# Mutating an antibody Fv against a bacterial M23 family metallopeptidase

The starting design is an antibody Fv that sits across strands and loops of a bacterial M23 family metallopeptidase. Every structure here is modeled, and every statement about binding is a prediction from the computed interface, not a measurement.

Target: MQGKVVTAFRAPDNGKPNDGIDIEVPAGTSVKAAEGGTVIYAGGGLAEFGNTVLIRHDNGLVTVYGHADALKVERNQRVNKGDVIATAGKSGKTSTPKVHFEVRKNSVPVDPSKYLQ

Starting design: VH: EVQLLESGGGLVQPGGSLRLSCAASGFTFSDYEMSWVRQAPGKGLELVSDIFTPTRGSATYYSDSVKDRFTISRDDSKNTLYLQMNSLRAEDTAVYYCTVEDKEDTNYWGQGTLVTVSS VL: DIQLTQSPSSLSASVGDRVTITCRASQSISVKGISFIHWYQQKPGKAPKLLIYRGSNLQSGVPSRFSGSGSGTDFTLTISSLQPEDFATYYCQHYWKYPFTFGGGTKVEIK

Folding the sequences together gives this model.
């Protein structure tokens, strides 16, 4: 994922600690899977984050990709690391184009920097 | 209006074969994942098999209880889901339901067709 | 495999009663406020009917007296005022990862 981190992990984000990081990118930028896994959610049902992809990985890991413009994957789809899963946008509660990226271990948010290799 | 109509159930001896069909209408069939779910008499529900959309290569899932004996397929030109059941066992006796799942995670069920495996 | 434990296995209730049914998963099936669980109603001789999807969302055409709640491993289906047509068996189902399993069911009977 390429872009400048504009909101760090646990930094205040609209009165709440950020559960991930926010990465400023041009709208339409390809959003790529951080690791291989199975898509478990691809939809707009999360009001804060808009169009969102959730990918289940091994060892209780889930990655979250929010604020997308278009979703390029569906639930139950297998993906490899680096596959395009969405395009960046401004969906949900953001006024600037960015990607909201989270990593969760056993449903608990963890610092994403350990998983951005 | 979504409609799913199963057929092809009946009485069969152990080791025999049956082919179930599910005629679908009221939605664009090729856009949706389809499944077979079964319920043995007086028992709970078991997912038998899933088939994904043609856009995803119509990939499949089978429960361990039926793997290598059952084959799910779809004919998108006829809006029909199939389940080919081979090497049938008494434990396969159940009502078999056809289901469709939309992209919002909601789903619809047919009324089922009974398969009885008995000597 | 993820196991779902429903309780109670059966209950008797009167029209107008508030009914709660629980479903416990053997591991977490929620993330980011999304619960990968459905609730179904099944009447004798009929197919299951989806009531609640994604843990708390009411399926189109389902009366508002039905609601779903919970997260993580513990989930509840509530019928706020039981009606004569609600006497049925109720199932939970997860779809976190294969195999997608169902709970053992809860039979709601007339008292």

Numbering is sequential along each chain, not by an antibody scheme. H: and L: mark the binder's heavy and light chains; target residues have no prefix.

The heavy chain meets a polar stretch running from Glu74 to Gln77, where H:Glu101 and H:Asp105 form salt bridges with Arg75. The light chain covers a more hydrophobic surface that includes Ile40, Tyr41, Leu46 and Val62. Each design is made from, and compared with, the best so far, called the incumbent.

## H:p.Asp105Tyr + L:p.Trp96Gly + L:p.Phe100Leu

These CDR3 mutations are predicted to diminish binding greatly. In the incumbent, H:Asp105 pairs with Arg75, L:Phe100 grazes Asn76, and L:Trp96 lies against Ile40, Arg56 and Val62. The variant cannot be placed reliably. Losing the broad indole ring is a plausible cause, though its effect is not isolated.

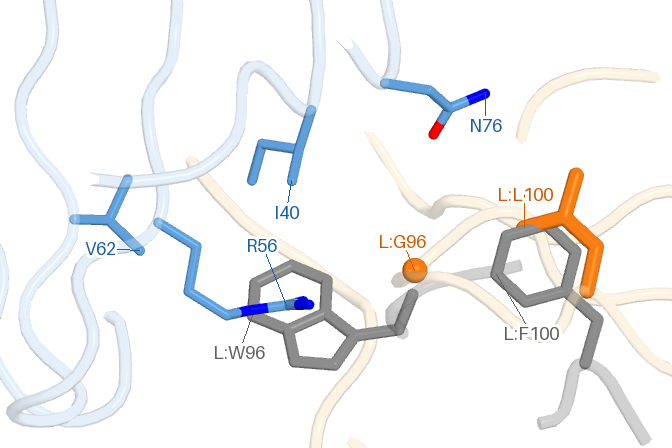
L:p.Trp96Gly + L:p.Phe100Leu, with old side chains gray, new ones orange, and target residues Ile40, Arg56, Val62 and Asn76 blue. In every panel, a dashed line is a polar contact in that particular model; some don't hold up in repeat predictions, and the text doesn't count them.

## H:p.Phe52Trp + L:p.Phe36Ser

Replacing both phenylalanines brings a large predicted loss. H:Phe52 rests on Asn76 and L:Phe36 on Ile40, but their replacements have no dependable modeled position. Tryptophan may crowd the first site, or serine may leave the second uncovered.

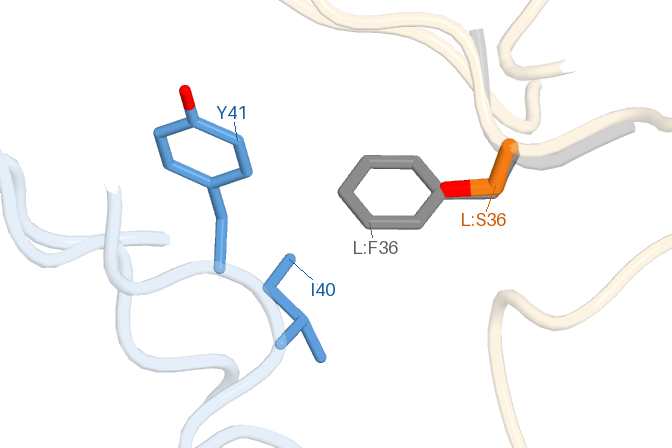
L:p.Phe36Ser near Ile40 and Tyr41, with the variant laid onto the earlier design's pose.

## H:p.Arg56Leu + L:p.Lys32Leu + L:p.Tyr95Ile

These aliphatic replacements are predicted to boost binding, and the design becomes the incumbent. In CDR-L1, L:Lys32 pairs with Glu102 but sits near the like-charged Arg104; leucine instead nestles against Leu46, Val64 and Arg104. H:Leu56 keeps contact with Gln77 without arginine's hydrogen bond, and L:Ile95 largely withdraws from Arg75. Relief of repulsion and added nonpolar packing may contribute, but the gain belongs to the combination.

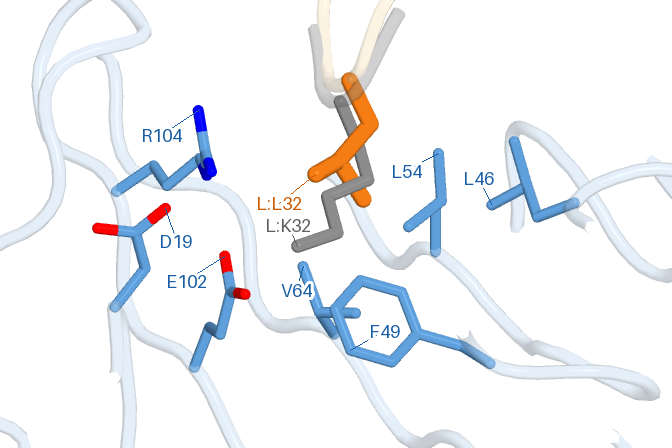
L:p.Lys32Leu among Leu46, Phe49, Val64, Glu102 and Arg104.

## H:p.Asp105Tyr

This CDR-H3 mutation alone gives a predicted gain and is carried forward. Tyrosine surrenders aspartate's salt bridge but still lies against Arg75, and it reaches the Ile40 backbone with a hydrogen bond. Meanwhile, H:Glu33 gains a salt bridge to Arg75. The benefit may reflect this local rearrangement more than any bond peculiar to tyrosine.

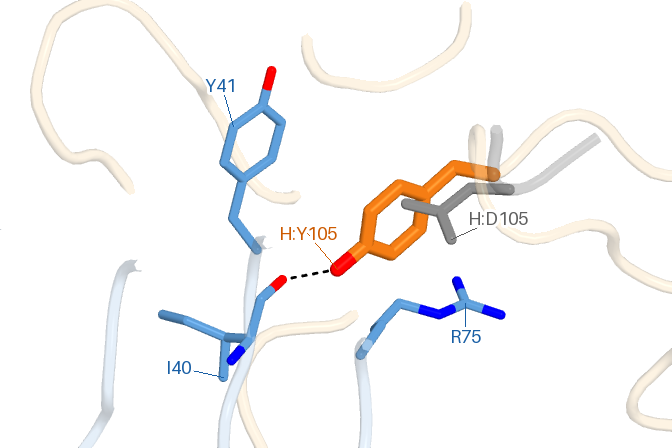
H:p.Asp105Tyr beside Ile40, Tyr41 and Arg75.

## H:p.Thr55Val + L:p.Leu32Lys

With valine in CDR-H2 and lysine back in CDR-L1, the design is expected to be a much weaker binder. In the incumbent, H:Thr55 only brushes Glu74, while L:Leu32 fits among Leu46, Phe49, Val64 and Arg104. No trustworthy arrangement emerges for the variant, so contacts cannot assign the loss to either mutation.

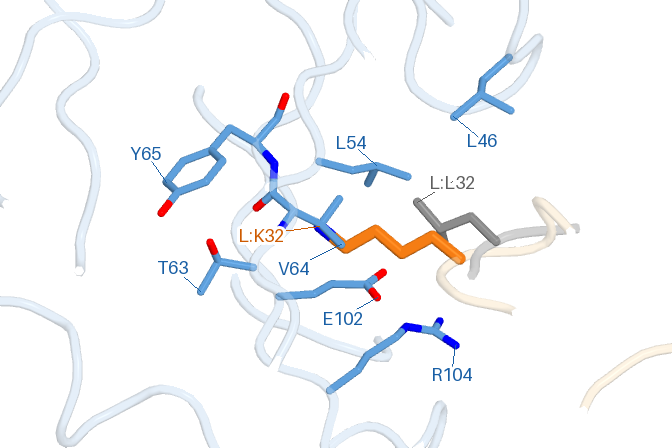
L:p.Leu32Lys near Leu46, Val64, Glu102 and Arg104, with the variant laid onto the earlier design's pose.

## H:p.Tyr105Phe + L:p.Ser30Gly + L:p.Leu32Ala

Trimming these side chains leaves predicted binding about the same, and the incumbent stays. Lacking a hydroxyl, H:Phe105 loses the bond to Ile40 but contacts Tyr41 and Arg75. L:Gly30 preserves the hydrogen bond to Ser107, which uses the binder's backbone, and L:Ala32 reaches only Val64. New contacts, including H:Glu104 with Tyr41, may offset the losses.

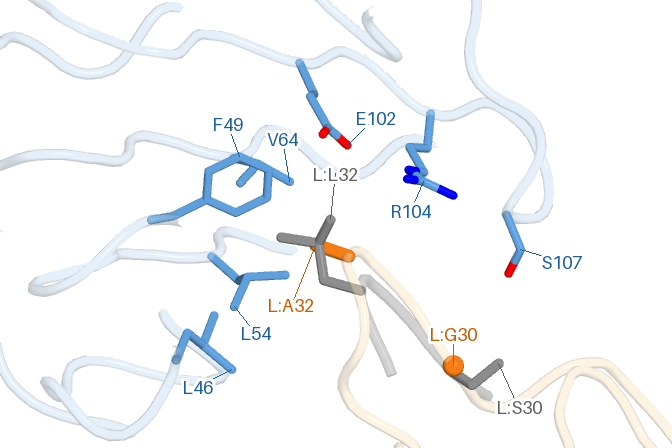
L:p.Leu32Ala + L:p.Ser30Gly with Leu46, Phe49, Val64, Arg104 and Ser107.

## H:p.Tyr105Asp + L:p.Leu32Arg + L:p.Phe36Val

A large predicted loss follows these mutations, and the modeled placement is uncertain. They remove the tyrosine that bonds to Ile40, shrink the side chain covering Ile40, and put positive charge where leucine meets Arg104. Any of these, or their combination, could contribute.

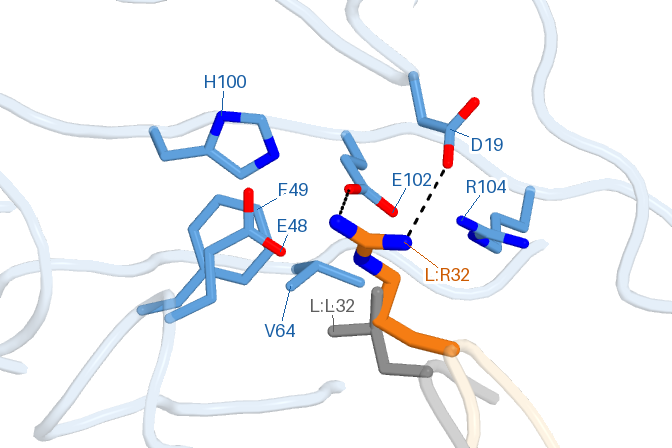
L:p.Leu32Arg with Phe49, Val64, Glu102 and Arg104.

## H:p.Leu56Arg + H:p.Tyr105Asp

Restoring these starting residues is predicted to make little difference, so neither is kept. H:Arg56 recovers its hydrogen bond to Gln77 and H:Asp105 its salt bridge with Arg75. The bond to Ile40 disappears, as do the links from H:Glu33 to Arg75 and Asn76. One polar network seems to substitute for another.

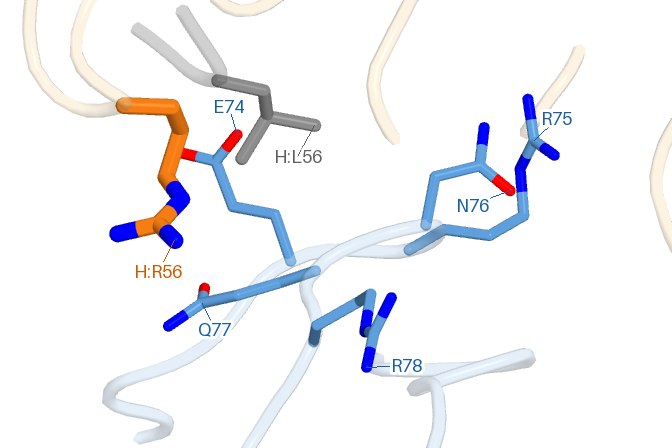
H:p.Leu56Arg beside Glu74, Arg75, Asn76 and Gln77.

## H:p.Tyr105His + L:p.Arg54Thr

This design is predicted to bind worse. Histidine stays against Arg75 without bonding to Ile40, and threonine in CDR-L2 loses arginine's faint contact with Tyr41. H:Glu33, H:Glu101 and H:Asp102 also lose interactions with Arg75, which may matter more than either local change.

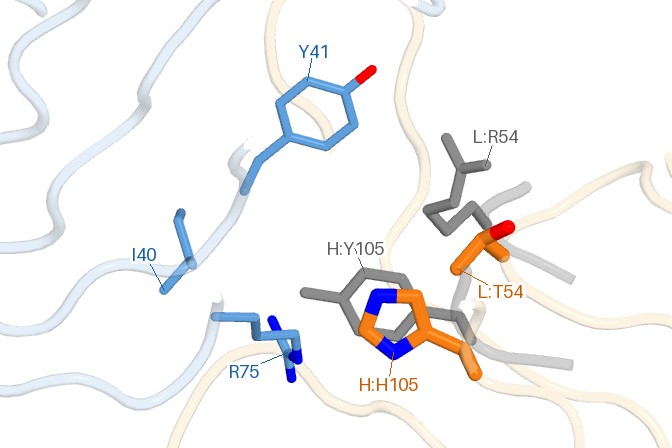
H:p.Tyr105His + L:p.Arg54Thr with Ile40, Tyr41 and Arg75.

## H:p.Thr55Lys + H:p.Leu56Arg + L:p.Leu32Lys

Adding these positive charges leaves predicted binding essentially level, and the incumbent remains. H:Lys55 finds no lasting partner, while H:Arg56 bonds to the backbone of Arg75 and Asn76. L:Lys32 retains much of leucine's packing and pairs with Glu102, despite nearby Arg104. Lysine can therefore fit this site, apparently depending on the accompanying mutations.

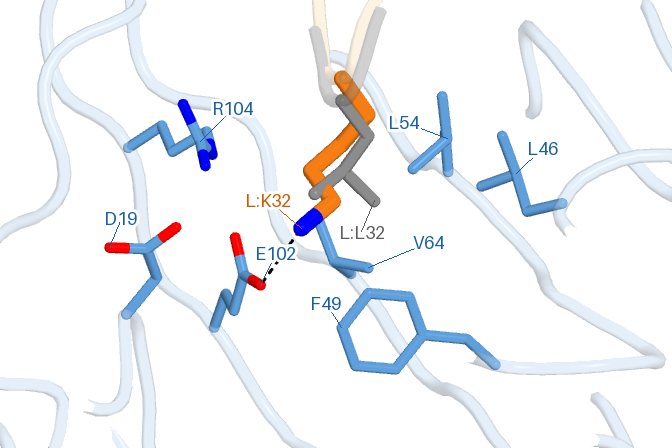
L:p.Leu32Lys among Phe49, Val64, Glu102 and Arg104.

## H:p.Asp102Gln + H:p.Lys103His + L:p.Trp96Asp

Together, these mutations are predicted to diminish binding sharply. CDR-H3 loses the backbone bond from H:Asp102 to Arg75 and the salt bridge from H:Lys103 to Glu74. L:Asp96 keeps the backbone bond to Arg56 and adds a salt bridge there, but tryptophan's packing against Ile40, Arg56 and Val62 is gone. The new charge pair seems unable to repay the combined losses.

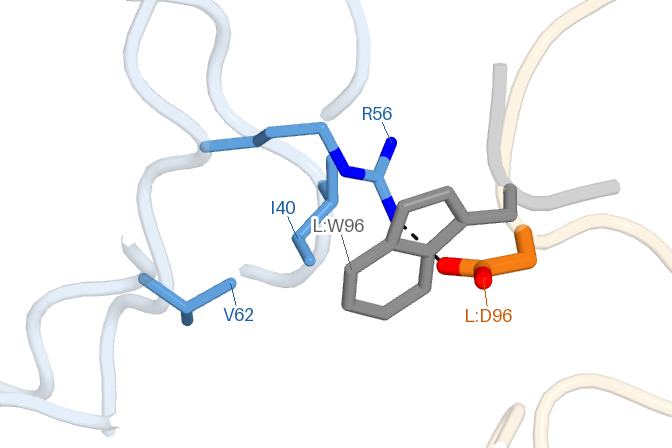
L:p.Trp96Asp with Ile40, Arg56 and Val62.

## H:p.Tyr105Gln

Glutamine here brings no appreciable predicted change and is not adopted. It rests against Arg75 but lacks the bond to Ile40, while L:Arg54 settles onto Tyr41. Tyrosine's ring and hydrogen bond thus appear dispensable.

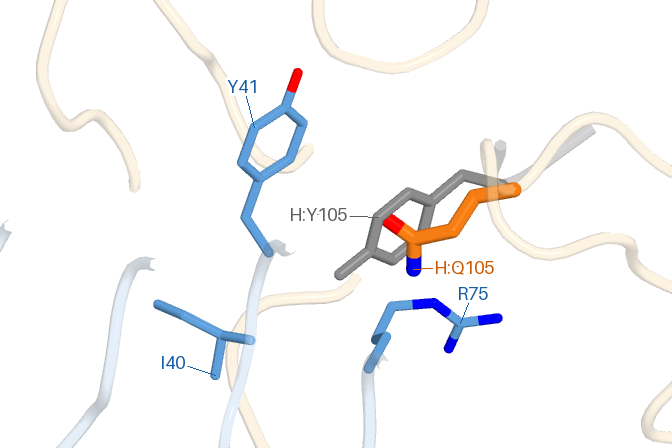
H:p.Tyr105Gln beside Ile40, Tyr41 and Arg75.

## H:p.Glu33Lys + H:p.Tyr105Gly + L:p.Leu32Ala

This charge reversal with two truncations is expected to make a weaker binder. In CDR-H1, lysine forfeits glutamate's salt bridge with Arg75 and hydrogen bond to Asn76. H:Gly105 makes no stable contact, and L:Ala32 retains only Val64. Lysine is a poor chemical partner for Arg75, although its share of the loss is unresolved.

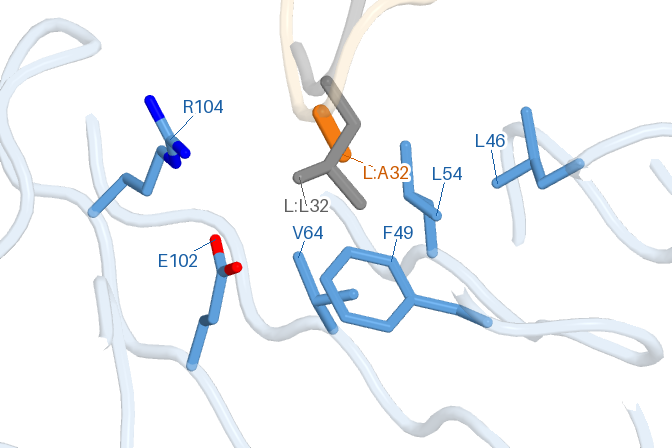
L:p.Leu32Ala among Leu46, Phe49, Val64 and Arg104.

## H:p.Phe52Asn + H:p.Thr55Lys

With these CDR-H2 mutations, the design is predicted to bind better and becomes the incumbent. Where phenylalanine simply leans on Asn76, H:Asn52 bonds to its backbone. H:Lys55 turns threonine's marginal contact with Glu74 into a salt bridge. L:Tyr98 also gains a hydrogen bond to Asn76, and L:Phe36 meets Tyr41. Polar partners plausibly suit this polar stretch, but neither mutation is tested alone.

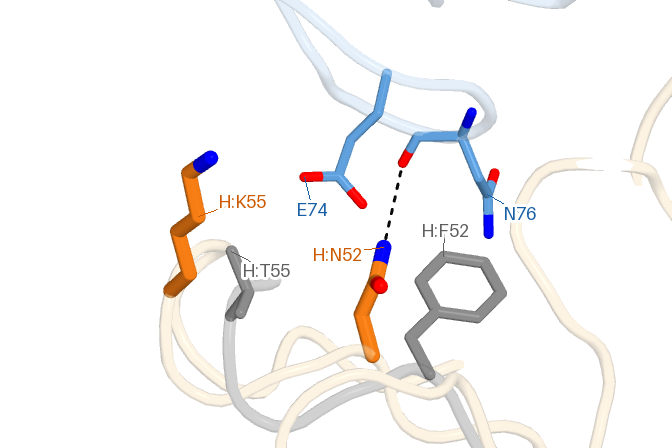
H:p.Phe52Asn + H:p.Thr55Lys with Glu74 and Asn76.

## H:p.Lys103Leu

Leucine at this CDR-H3 position produces a predicted loss. The incumbent's lysine only skims Arg75, and leucine only skims Glu74. Nearby, however, H:Glu101 loses its packing against Arg75, H:Asp102 its backbone bond to Arg75, and H:Tyr105 its bond to Ile40. The effect is probably indirect, through the loop's shape.

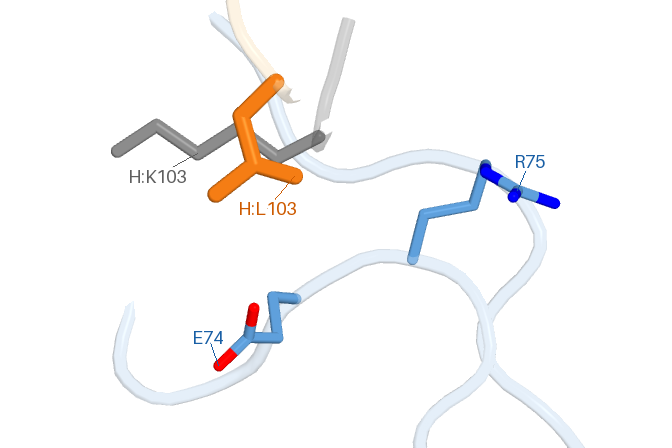
H:p.Lys103Leu near Glu74 and Arg75.

## H:p.Lys103Tyr

With tyrosine at the same position, the design is predicted to bind far worse. The ring finds no steady partner, and hydrogen bonds from H:Asn52, H:Asp102 and H:Tyr105 to the target disappear. Flexible, charged lysine may support a loop arrangement that these more hydrophobic replacements disturb.

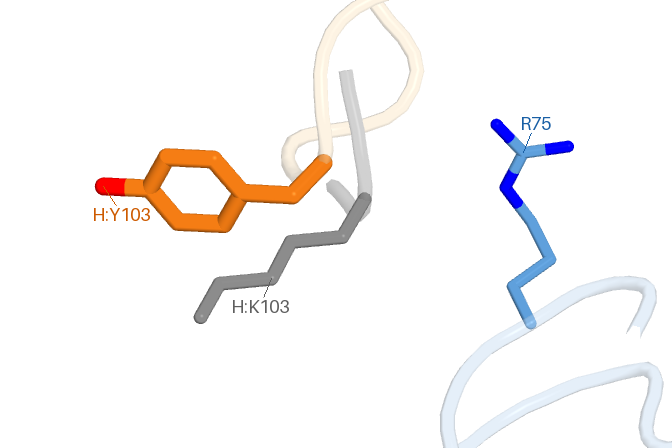
H:p.Lys103Tyr near Arg75.

## H:p.Asp31Glu + H:p.Tyr105Ser

Predicted binding is roughly unchanged by this pair, and the incumbent stands. Neither H:Asp31 nor its replacement engages the target. H:Ser105 gives up tyrosine's contacts with Ile40 and Arg75, while L:Arg54 moves against Tyr41. The contacts do not fully explain this tolerance.

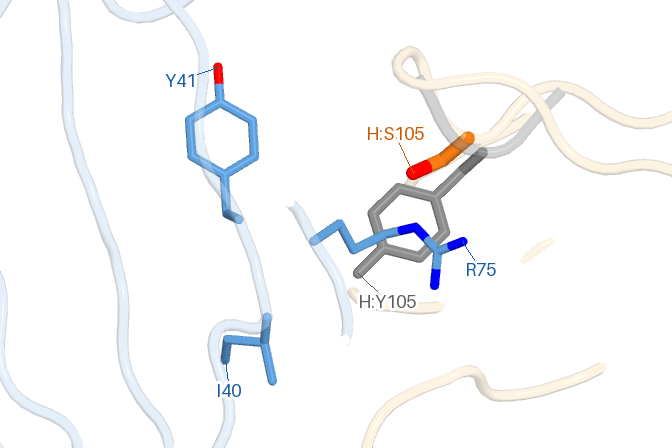
H:p.Tyr105Ser beside Ile40, Tyr41 and Arg75.

## The final design and what the target favors

The best design carries H:p.Phe52Asn + H:p.Thr55Lys + H:p.Arg56Leu + H:p.Asp105Tyr + L:p.Lys32Leu + L:p.Tyr95Ile. It is expected to be a much stronger binder than the starting design, and its interface is modeled with confidence.

Final design: VH: EVQLLESGGGLVQPGGSLRLSCAASGFTFSDYEMSWVRQAPGKGLELVSDINTPKLGSATYYSDSVKDRFTISRDDSKNTLYLQMNSLRAEDTAVYYCTVEDKEYTNYWGQGTLVTVSS VL: DIQLTQSPSSLSASVGDRVTITCRASQSISVLGISFIHWYQQKPGKAPKLLIYRGSNLQSGVPSRFSGSGSGTDFTLTISSLQPEDFATYYCQHIWKYPFTFGGGTKVEIK

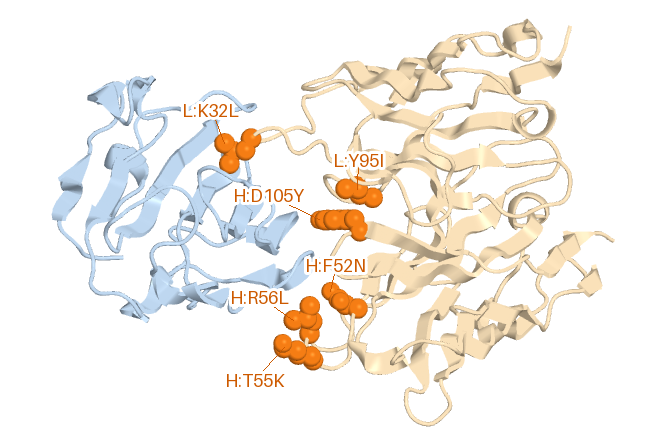
The whole final complex, with the target pale blue, the binder pale orange, and side chains that differ from the start as orange spheres.

On the light chain, the predictions favor hydrophobic coverage: aromatic L:Trp96 and L:Phe36 around Ile40, with aliphatic L:Val31, L:Leu32 and L:Ile34 across Leu46, Leu54, Val62 and Val64. Alanine or lysine can replace L:Leu32 in some combinations.

On the heavy chain, they favor complementary charges and hydrogen bonds: acidic H:Glu33 and H:Glu101 for Arg75, basic H:Lys55 for Glu74, and the amide of H:Asn52 for the Asn76 backbone. H:Tyr105 is preferred to aspartate in isolation, but the position accepts several side chains.

The predictions argue against hydrophobic replacements for H:Lys103, despite its scant direct contact. They also disfavor combinations that strip away L:Trp96 or L:Phe36, or that reverse the charge of H:Glu33.